# Substitutions in a minibinder against an SRPBCC family protein

The target is an SRPBCC family protein from Solirubrobacterales, possibly a single domain of it. Its binding site combines a hydrophobic helical stretch, several strands and a loop bordered by charged residues.

Target sequence: MAQTERLIPASPDRLFAVLSDPASYAHWVVGSDTIRAADRGWPAVGAKIHHRVGWGPLKLDDTTEVLAADAPRHLRLKARARPLGTAHVDLRLEAQGGSTLVTMTEDAGDPLTRLAFNPLTHHLVHRRNVESLRRLEELALGRGPATPDPPRSDGD

Starting binder: PFFFFPPGIFLATIAAKIEDNPELFEEVERTLEDYRNEDDFPPGANGDFLDFFLRPLRDVYERVRRRR

Backbone model:
């Protein structure tokens, strides 16, 4: 389990609006290369984003699915890049005056992924999540790139 | 952000766990084969990469099993 927090000077509603835009995930999620498609109802429970995760020339296509959503406070995701594993990502947004405390918790979603955790890999996850939350802040403040809608996956 | 480690780190970490406790290989192999059989398992490179990772993990298991 890796936990990362960031106090972002934006409202929970504004941050959840970014999280509700499937295209934003290619920009704030470190390691995400492309959002190939998204279900029309994102982020309804069960909705999926079809993403590409890359490490240099290696690209793997897989999905992220909503496990739970309670706008604007909570989004829980199941993210996959098989065979490199499955992760559960929990985002909690707590208003603190004019800002939001975002708590991002990432945990293994299956036995194989659980075996990949050690102090080094835990540290790497934390560092990636620090940068991802920094990018999320940039989008919430209107400083990120334009994010065109990906193709709908439920009508392909 | 989603914690998909660089493939080399992922492989080395799992291999070290199997070296220390070879019984873990059965669960690792089962999980990898379960991925392959899931209805929504992605087409293309995912299956080839699964085979690429399983082979060295099996080699570690067989080496350690012979020593014990």
């Amino acid at each position: 389990m890796a936990q990362t927090e960031r106090l972002i000077p934006a409202s929970p509603d504004r941050l959840f609006a970014v999280l509700s835009d499937p295209a934003s995930y290619a920009h704030w999620v470190v390691g995400s290369d492309t959002i190939r498609a998204a279900d029309r109802g994102w982020p309804a429970v069960g909705a999926k984003i079809h993403h590409r995760v890359g490490w240099g020339p290696l690209k793997l296509d897989d999905t992220t699915e909503v496990l739970a959503a309670d706008a604007p406070r909570h989004l829980r995701l199941k993210a996959r890049a098989r065979p490199l594993g499955t992760a559960h990502v929990d985002l909690r947004l707590e208003a603190q005056g004019g800002s939001t405390l975002v708590t991002m918790t990432e945990d293994a979603g299956d036995p194989l992924t659980r075996l990949a955790f050690n102090p080094l890999t835990h540290h790497l996850v934390h560092r990636r999540n620090v940068e991802s939350l920094r990018r999320l802040e940039e989008l919430a403040l209107g400083r990120g790139p334009a994010t065109p809608d990906p193709p709908r996956s439920d009508g392909d | 952000p989603f914690f998909f480690f660089p493939p080399g780190i992922f492989l080395a970490t799992i291999a070290a766990k199997i070296e220390d406790n070879p019984e873990l290989f059965e669960e690792v192999e089962r999980t990898l084969e379960d991925y392959r059989n899931e209805d929504d398992f992605p087409p293309g490179a995912n299956g080839d990469f699964l085979d690429f990772f399983l082979r060295p993990l099996r080699d570690v298991y067989e080496r350690v099993r012979r020593r014990r």

The binder has 68 residues, with an N-terminal loop and three helices facing the target. All structures and binding outcomes here come from computation, and none has been measured. Each variant is compared with its parent, the best design up to that point.

## 1. Positions 5, 28 and 32

F5→Y, V28→N and L32→G leave the binder's predicted hold on the target far looser. In the parent, N-terminal F5 lies against target A116, F117, T121 and V125, while V28 and L32 in helix 2 meet target L112. The variant has no reliable pose. Lost hydrophobic character is a plausible cause, but no single substitution can be blamed.

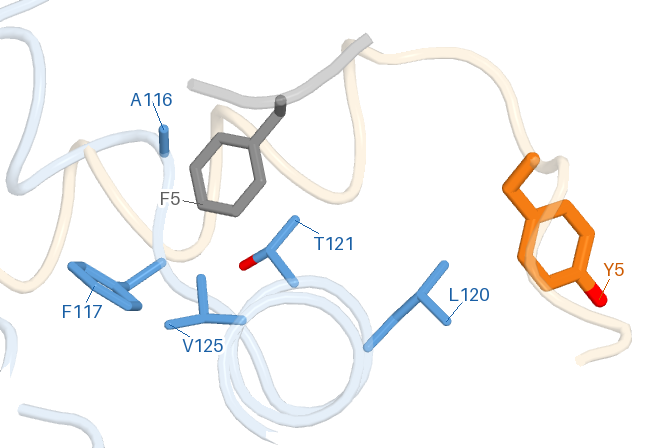
F5→Y overlaid on the parent's pose near target A116, F117 and V125, with the old side chain gray, the new one orange and target residues blue. These views use one predicted model apiece and draw its polar contacts as dashes; the text goes by what most predictions agree on, which may be fewer bonds.

## 2. Positions 2, 38 and 40

If F2→L, E38→R and D40→Y are applied, predicted binding falls sharply, and no dependable pose emerges. Binder F2 originally contacts target V29, L77, A79 and V89. The acidic loop residues form salt bridges, E38 with target R80 and R82, and D40 with target K48 and R82. Removing both acids and adding a positive charge probably suits this basic patch poorly.

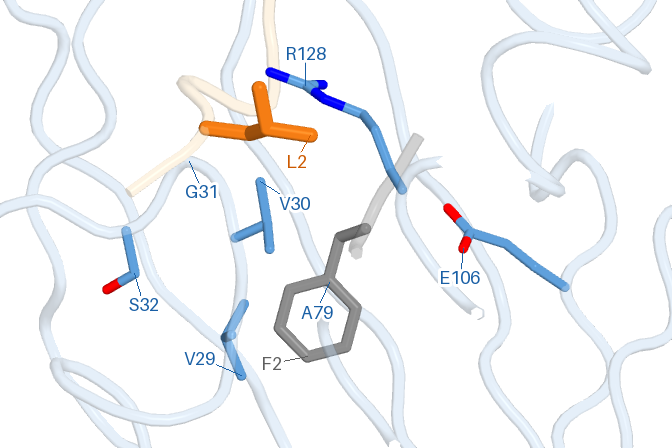
F2→L overlaid on the parent's pose near target V29, A79 and E106.

## 3. Positions 1, 2 and 49

The P1→G, F2→P and F49→L variant is predicted to bind more strongly and becomes the parent. Position 1 only grazes the target in either form, and P2 retains just target A79. In helix 3, L49 keeps target L60, P83 and L84 but gives up L58. These reduced contacts do not explain the gain.

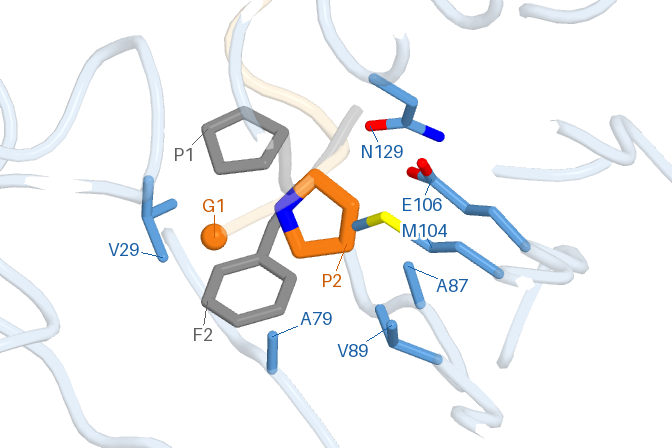
F2→P and P1→G near target V29, A79 and V89.

## 4. Positions 4, 27, 41 and 49

The F4→N, E27→R, F41→V and L49→F variant is a far weaker predicted binder, with an uncertain pose. In the parent, F4 contacts target V30, G31, V53 and W55, E27 meets target P111, and F41 rests on target R82. Position 49 merely reverts, and the four effects cannot be separated.

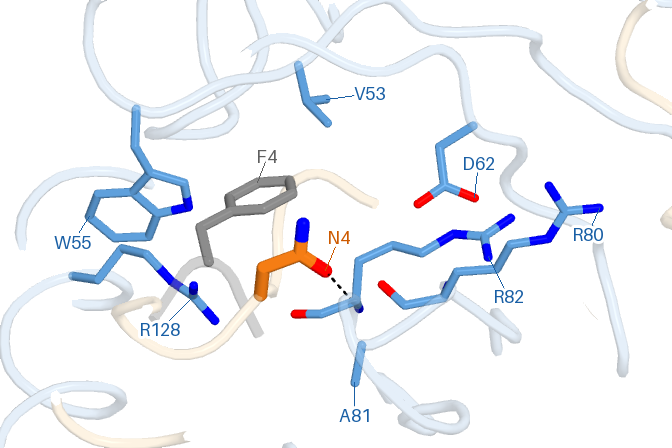
F4→N near target V53, W55 and R128.

## 5. Positions 2, 41 and 50

After P2→G, F41→W and L50→T, the binder shows a loss in predicted affinity. W41 still rests on target R82, but G2 and T50 only brush target A79 and P83, their respective former partners. Looser packing may be responsible, although binder L32 now reaches target P83.

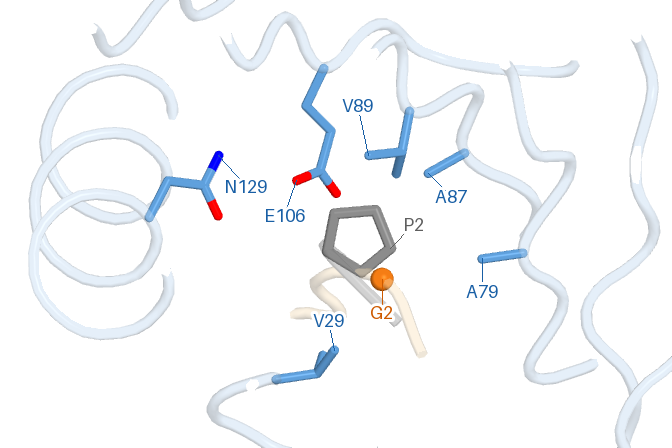
P2→G near target V29, A79 and V89.

## 6. Positions 4, 5 and 50

F4→Y, F5→R and L50→K loosen the modelled hold greatly, leaving no trustworthy pose. Charged side chains replace F5, which contacts target A116, T121 and V125, and L50, which contacts target P83. Burying charge against these largely nonpolar surfaces is likely costly.

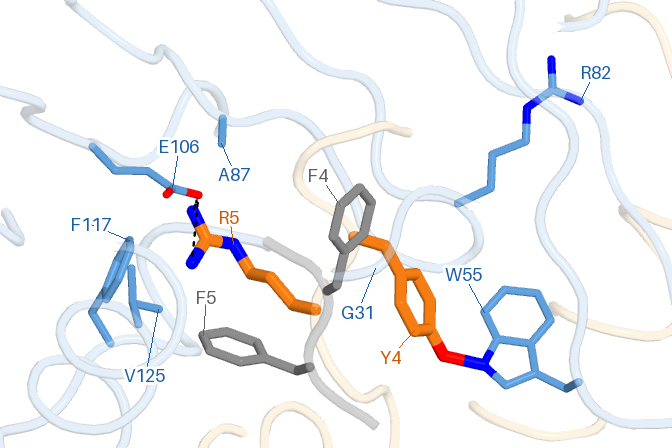
F4→Y and F5→R near target W55, F117 and V125.

## 7. Position 7

With P7→N alone, predicted binding drops steeply and the pose becomes unreliable. In helix 1 of the parent, P7 sits against target W55, L58 and L84. Asparagine is polar and more flexible, so it probably sacrifices both nonpolar packing and backbone restraint.

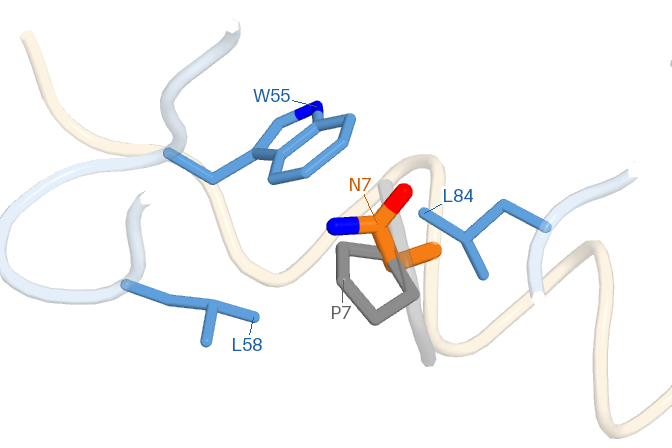
P7→N overlaid on the parent's pose beside target W55, L58 and L84.

## 8. Position 28

The V28→A variant binds more strongly in the model and is carried forward. Valine contacts target L112, whereas alanine only skims L112 and L115. Binder T31 gains target D110, and F3 loses target A87. Alanine favors helices and is small, so it may stabilize helix 2 or let it settle closer.

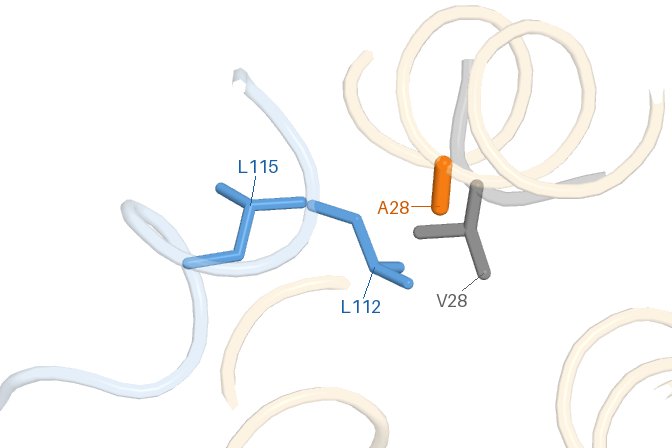
V28→A beside target L112 and L115.

## 9. Positions 4, 10, 27 and 50

The F4→L, F10→L, E27→K and L50→F variant is predicted to be much weaker than the parent, and its placement is uncertain. In this parent, F4 contacts target A87, E106, T113 and V125, and L50 meets target P83. F10 in helix 1 covers target L84, L112 and A116, while E27 pairs with target R114. Shrinking F10 and reversing the charge at 27 could both contribute.

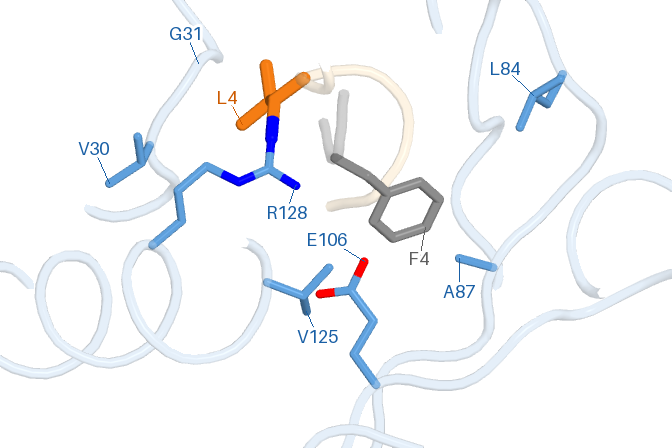
F4→L near target A87, E106 and V125.

## 10. Positions 3, 14, 38 and 46

After F3→H, I14→V, E38→G and N46→G, computed affinity suffers a large loss, with no credible pose. In the parent, F3 contacts target V53 and A81, and I14 contacts target L112, L115 and A116. E38 pairs with target R82, and N46 hydrogen-bonds to the backbone of target D61 and R82. The glycines can supply neither side-chain interaction, but their share of the loss is unknown.

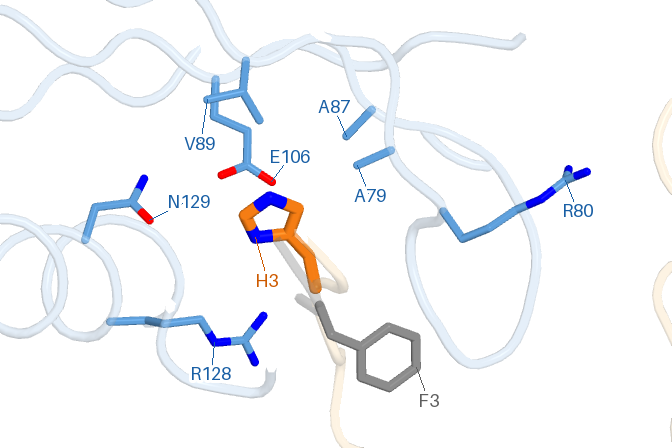
F3→H near target A79, E106 and R128.

## 11. Position 4

F4→P leaves the predicted hold about as it was, and the parent is retained. Proline gives up the packing on target A87, E106, T113 and V125 and the backbone hydrogen bond to target R128, which it now only grazes. The aromatic ring therefore appears dispensable.

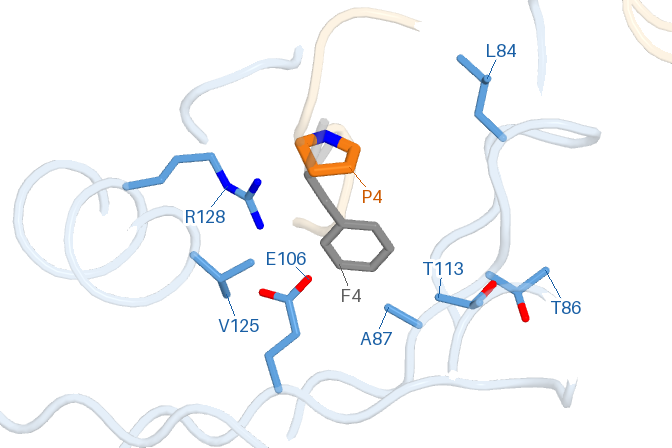
F4→P near target A87, V125 and R128.

## 12. Position 13

If T13→V is applied, predicted binding goes down sharply. This helix 1 residue keeps target A116 and adds N118, but the pose shifts. Despite new contacts elsewhere, binder P7 loses target W55 and L58, and F5 loses target T121. The displacement may account for the loss, though the contacts do not show why replacing a hydroxyl with a methyl causes it.

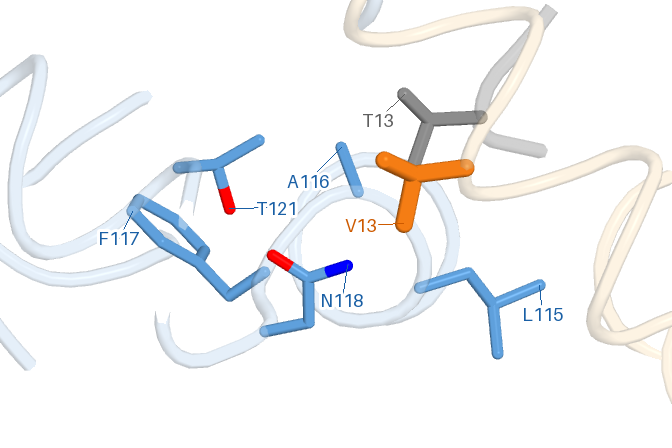
T13→V near target A116 and N118.

## 13. Position 17

The K17→R variant is predicted to bind about as well as the parent and is not adopted. Both helix 1 side chains touch target L115 and hydrogen-bond to the backbone of target L115 and F117. Either long, basic donor seems adequate.

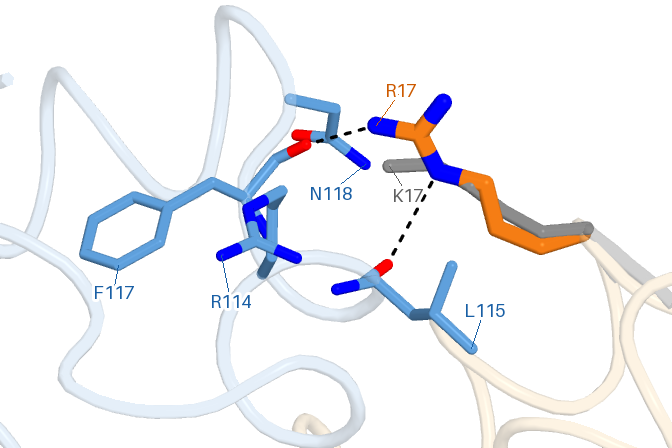
K17→R beside target L115 and F117.

## 14. Positions 3, 4, 5 and 27

The F3→P, F4→P, F5→L and E27→I variant is a stronger predicted binder and becomes the parent. P3 now contacts target V30, G31 and R128, and P4 contacts target W55 and A81. Both keep backbone hydrogen bonds to R128. Binder P2 trades target A79 for contacts including M104 and N129. L5 retains only target T121, and I27 keeps target P111 without the salt bridge to R114.

Consecutive prolines may stiffen the loop into a shape that fits. F4→P alone is neutral, however, and no individual substitution can be credited.

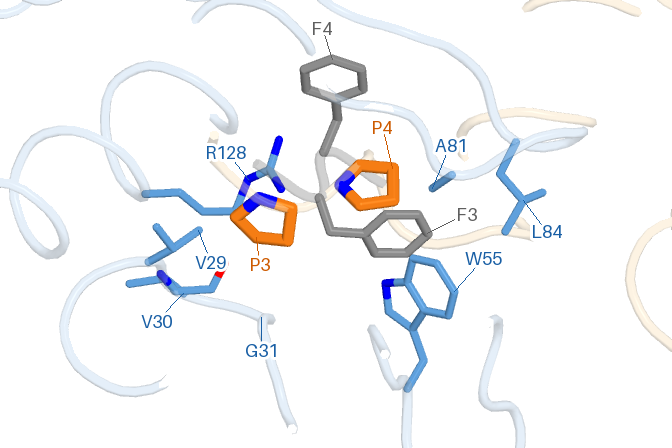
F4→P and F3→P near target V30, W55 and R128.

## 15. Positions 10, 24, 35 and 40

After F10→Q, L24→A, Y35→D and D40→L, predicted affinity is far below the parent's, and the pose moves. Q10 exchanges packing around target L84, L112 and A116 for a hydrogen bond to the L84 backbone. A24 scarcely reaches target L115, and D35 lacks the tyrosine's steady contacts. L40 meets target G85 and D110 instead of pairing with K48 and R82. Together, these changes probably remove too many anchors.

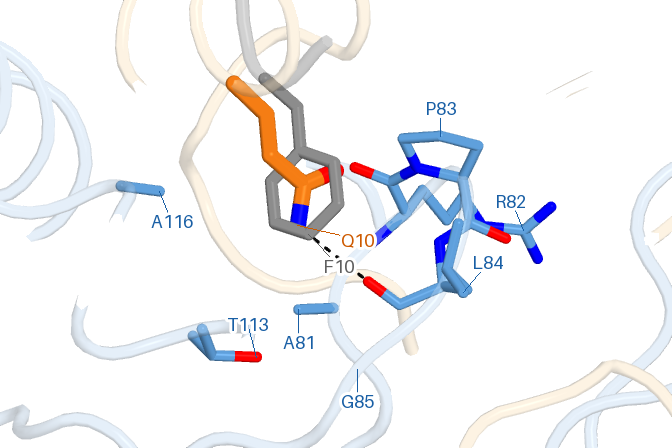
F10→Q near target L84, T113 and A116.

## 16. Position 24

L24→M leaves the modelled hold essentially unchanged, so leucine stays. Both helix 2 side chains rest on target L115, suggesting that either medium-sized hydrophobic residue serves. Binder P2 and K17 lose some packing without evident cost.

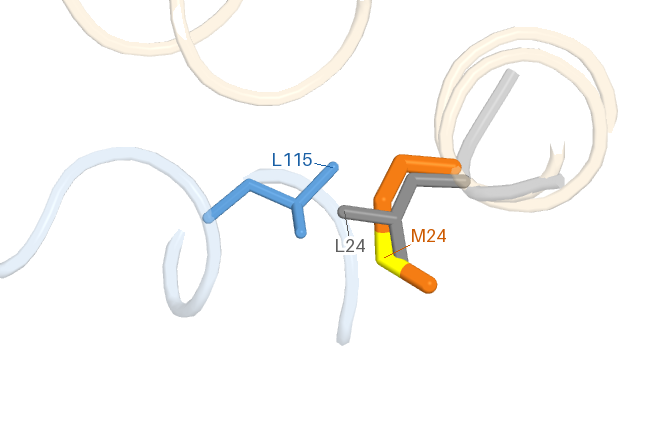
L24→M beside target L115.

## 17. Position 35

With Y35→D alone, predicted binding goes down. The helix 2 tyrosine spans target R82, P83, T86, D110 and L112 and hydrogen-bonds to D110. Aspartate keeps R82 and gains a salt bridge with target R80, but places a negative charge near D110. Lost packing and charge repulsion likely outweigh the new pairing.

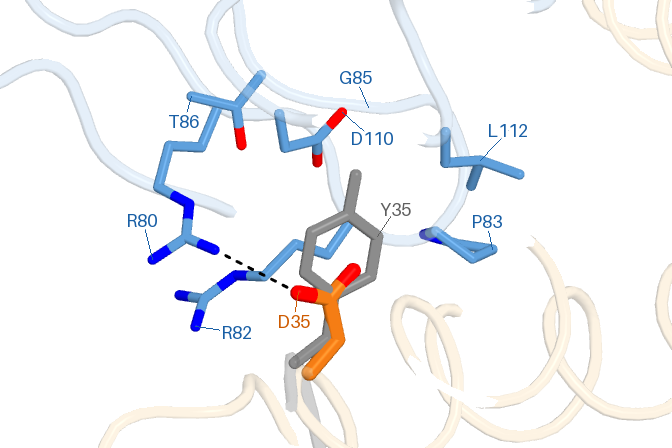
Y35→D among target R80, R82, D110 and L112.

## 18. Positions 1, 3, 42 and 45

All told, the G1→L, P3→V, P42→W and A45→R variant is predicted to bind more weakly. L1 gains target V29, L77 and V89, W42 moves from target D62 to R36 and D61, and R45 hydrogen-bonds to the target K59 backbone. V3 shifts from target V30, G31 and R128 toward A81 and L84, while P2 loses target V89, M104 and E106. The rearranged N-terminal loop may cost more than the added contacts provide.

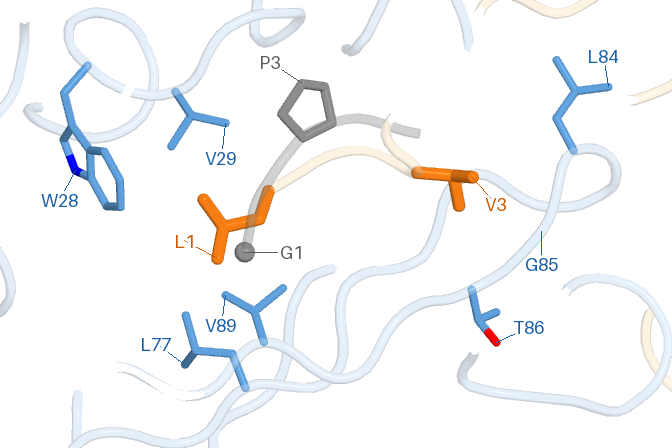
P3→V and G1→L near target V29, L77 and L84, with the parent overlaid on the variant's pose.

## The resulting design

Variant 14 is the best design overall. It carries P1→G, F2→P, F3→P, F4→P, F5→L, E27→I, V28→A and F49→L. Its predicted binding is far stronger than that of the starting binder, and its interface is modelled with confidence.

Final sequence: GPPPLPPGIFLATIAAKIEDNPELFEIAERTLEDYRNEDDFPPGANGDLLDFFLRPLRDVYERVRRRR

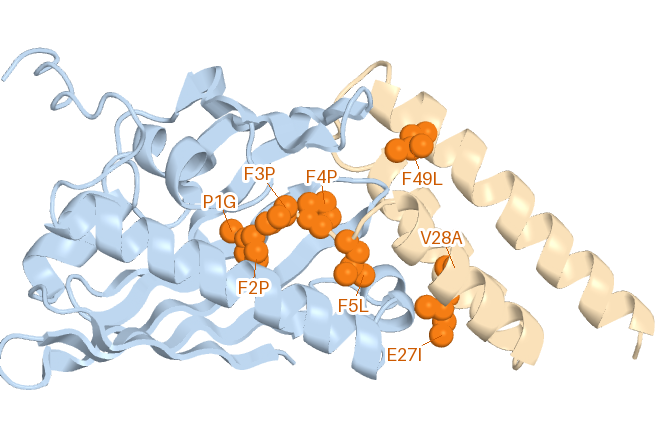
The final complex, with the target pale blue, the binder pale orange and side chains that differ from the start as orange spheres.

## What the predictions favor

The predictions favor hydrophobic coverage of target L84, L112, L115 and A116 by binder F10, I14, L24 and L32, with L49 and L50 against target P83. Much of this evidence comes from contacts and combined substitutions. Single substitutions support proline at binder position 7, threonine at 13, a small alanine at 28 and tyrosine at 35. Position 17 accepts lysine or arginine, and 24 accepts leucine or methionine.

At the N-terminus, the favored design uses prolines at 2 to 4, with backbone hydrogen bonds to target R128, in place of bulky aromatics. It also keeps acidic E38 and D40 facing the basic patch at target K48 and R82, and N46 bonded to the target backbone.

The substitutions to avoid are P7→N, T13→V and Y35→D. Combinations that put charge on nonpolar patches or strip the acidic loop are also disfavored, and additional contacts alone do not ensure stronger predicted binding.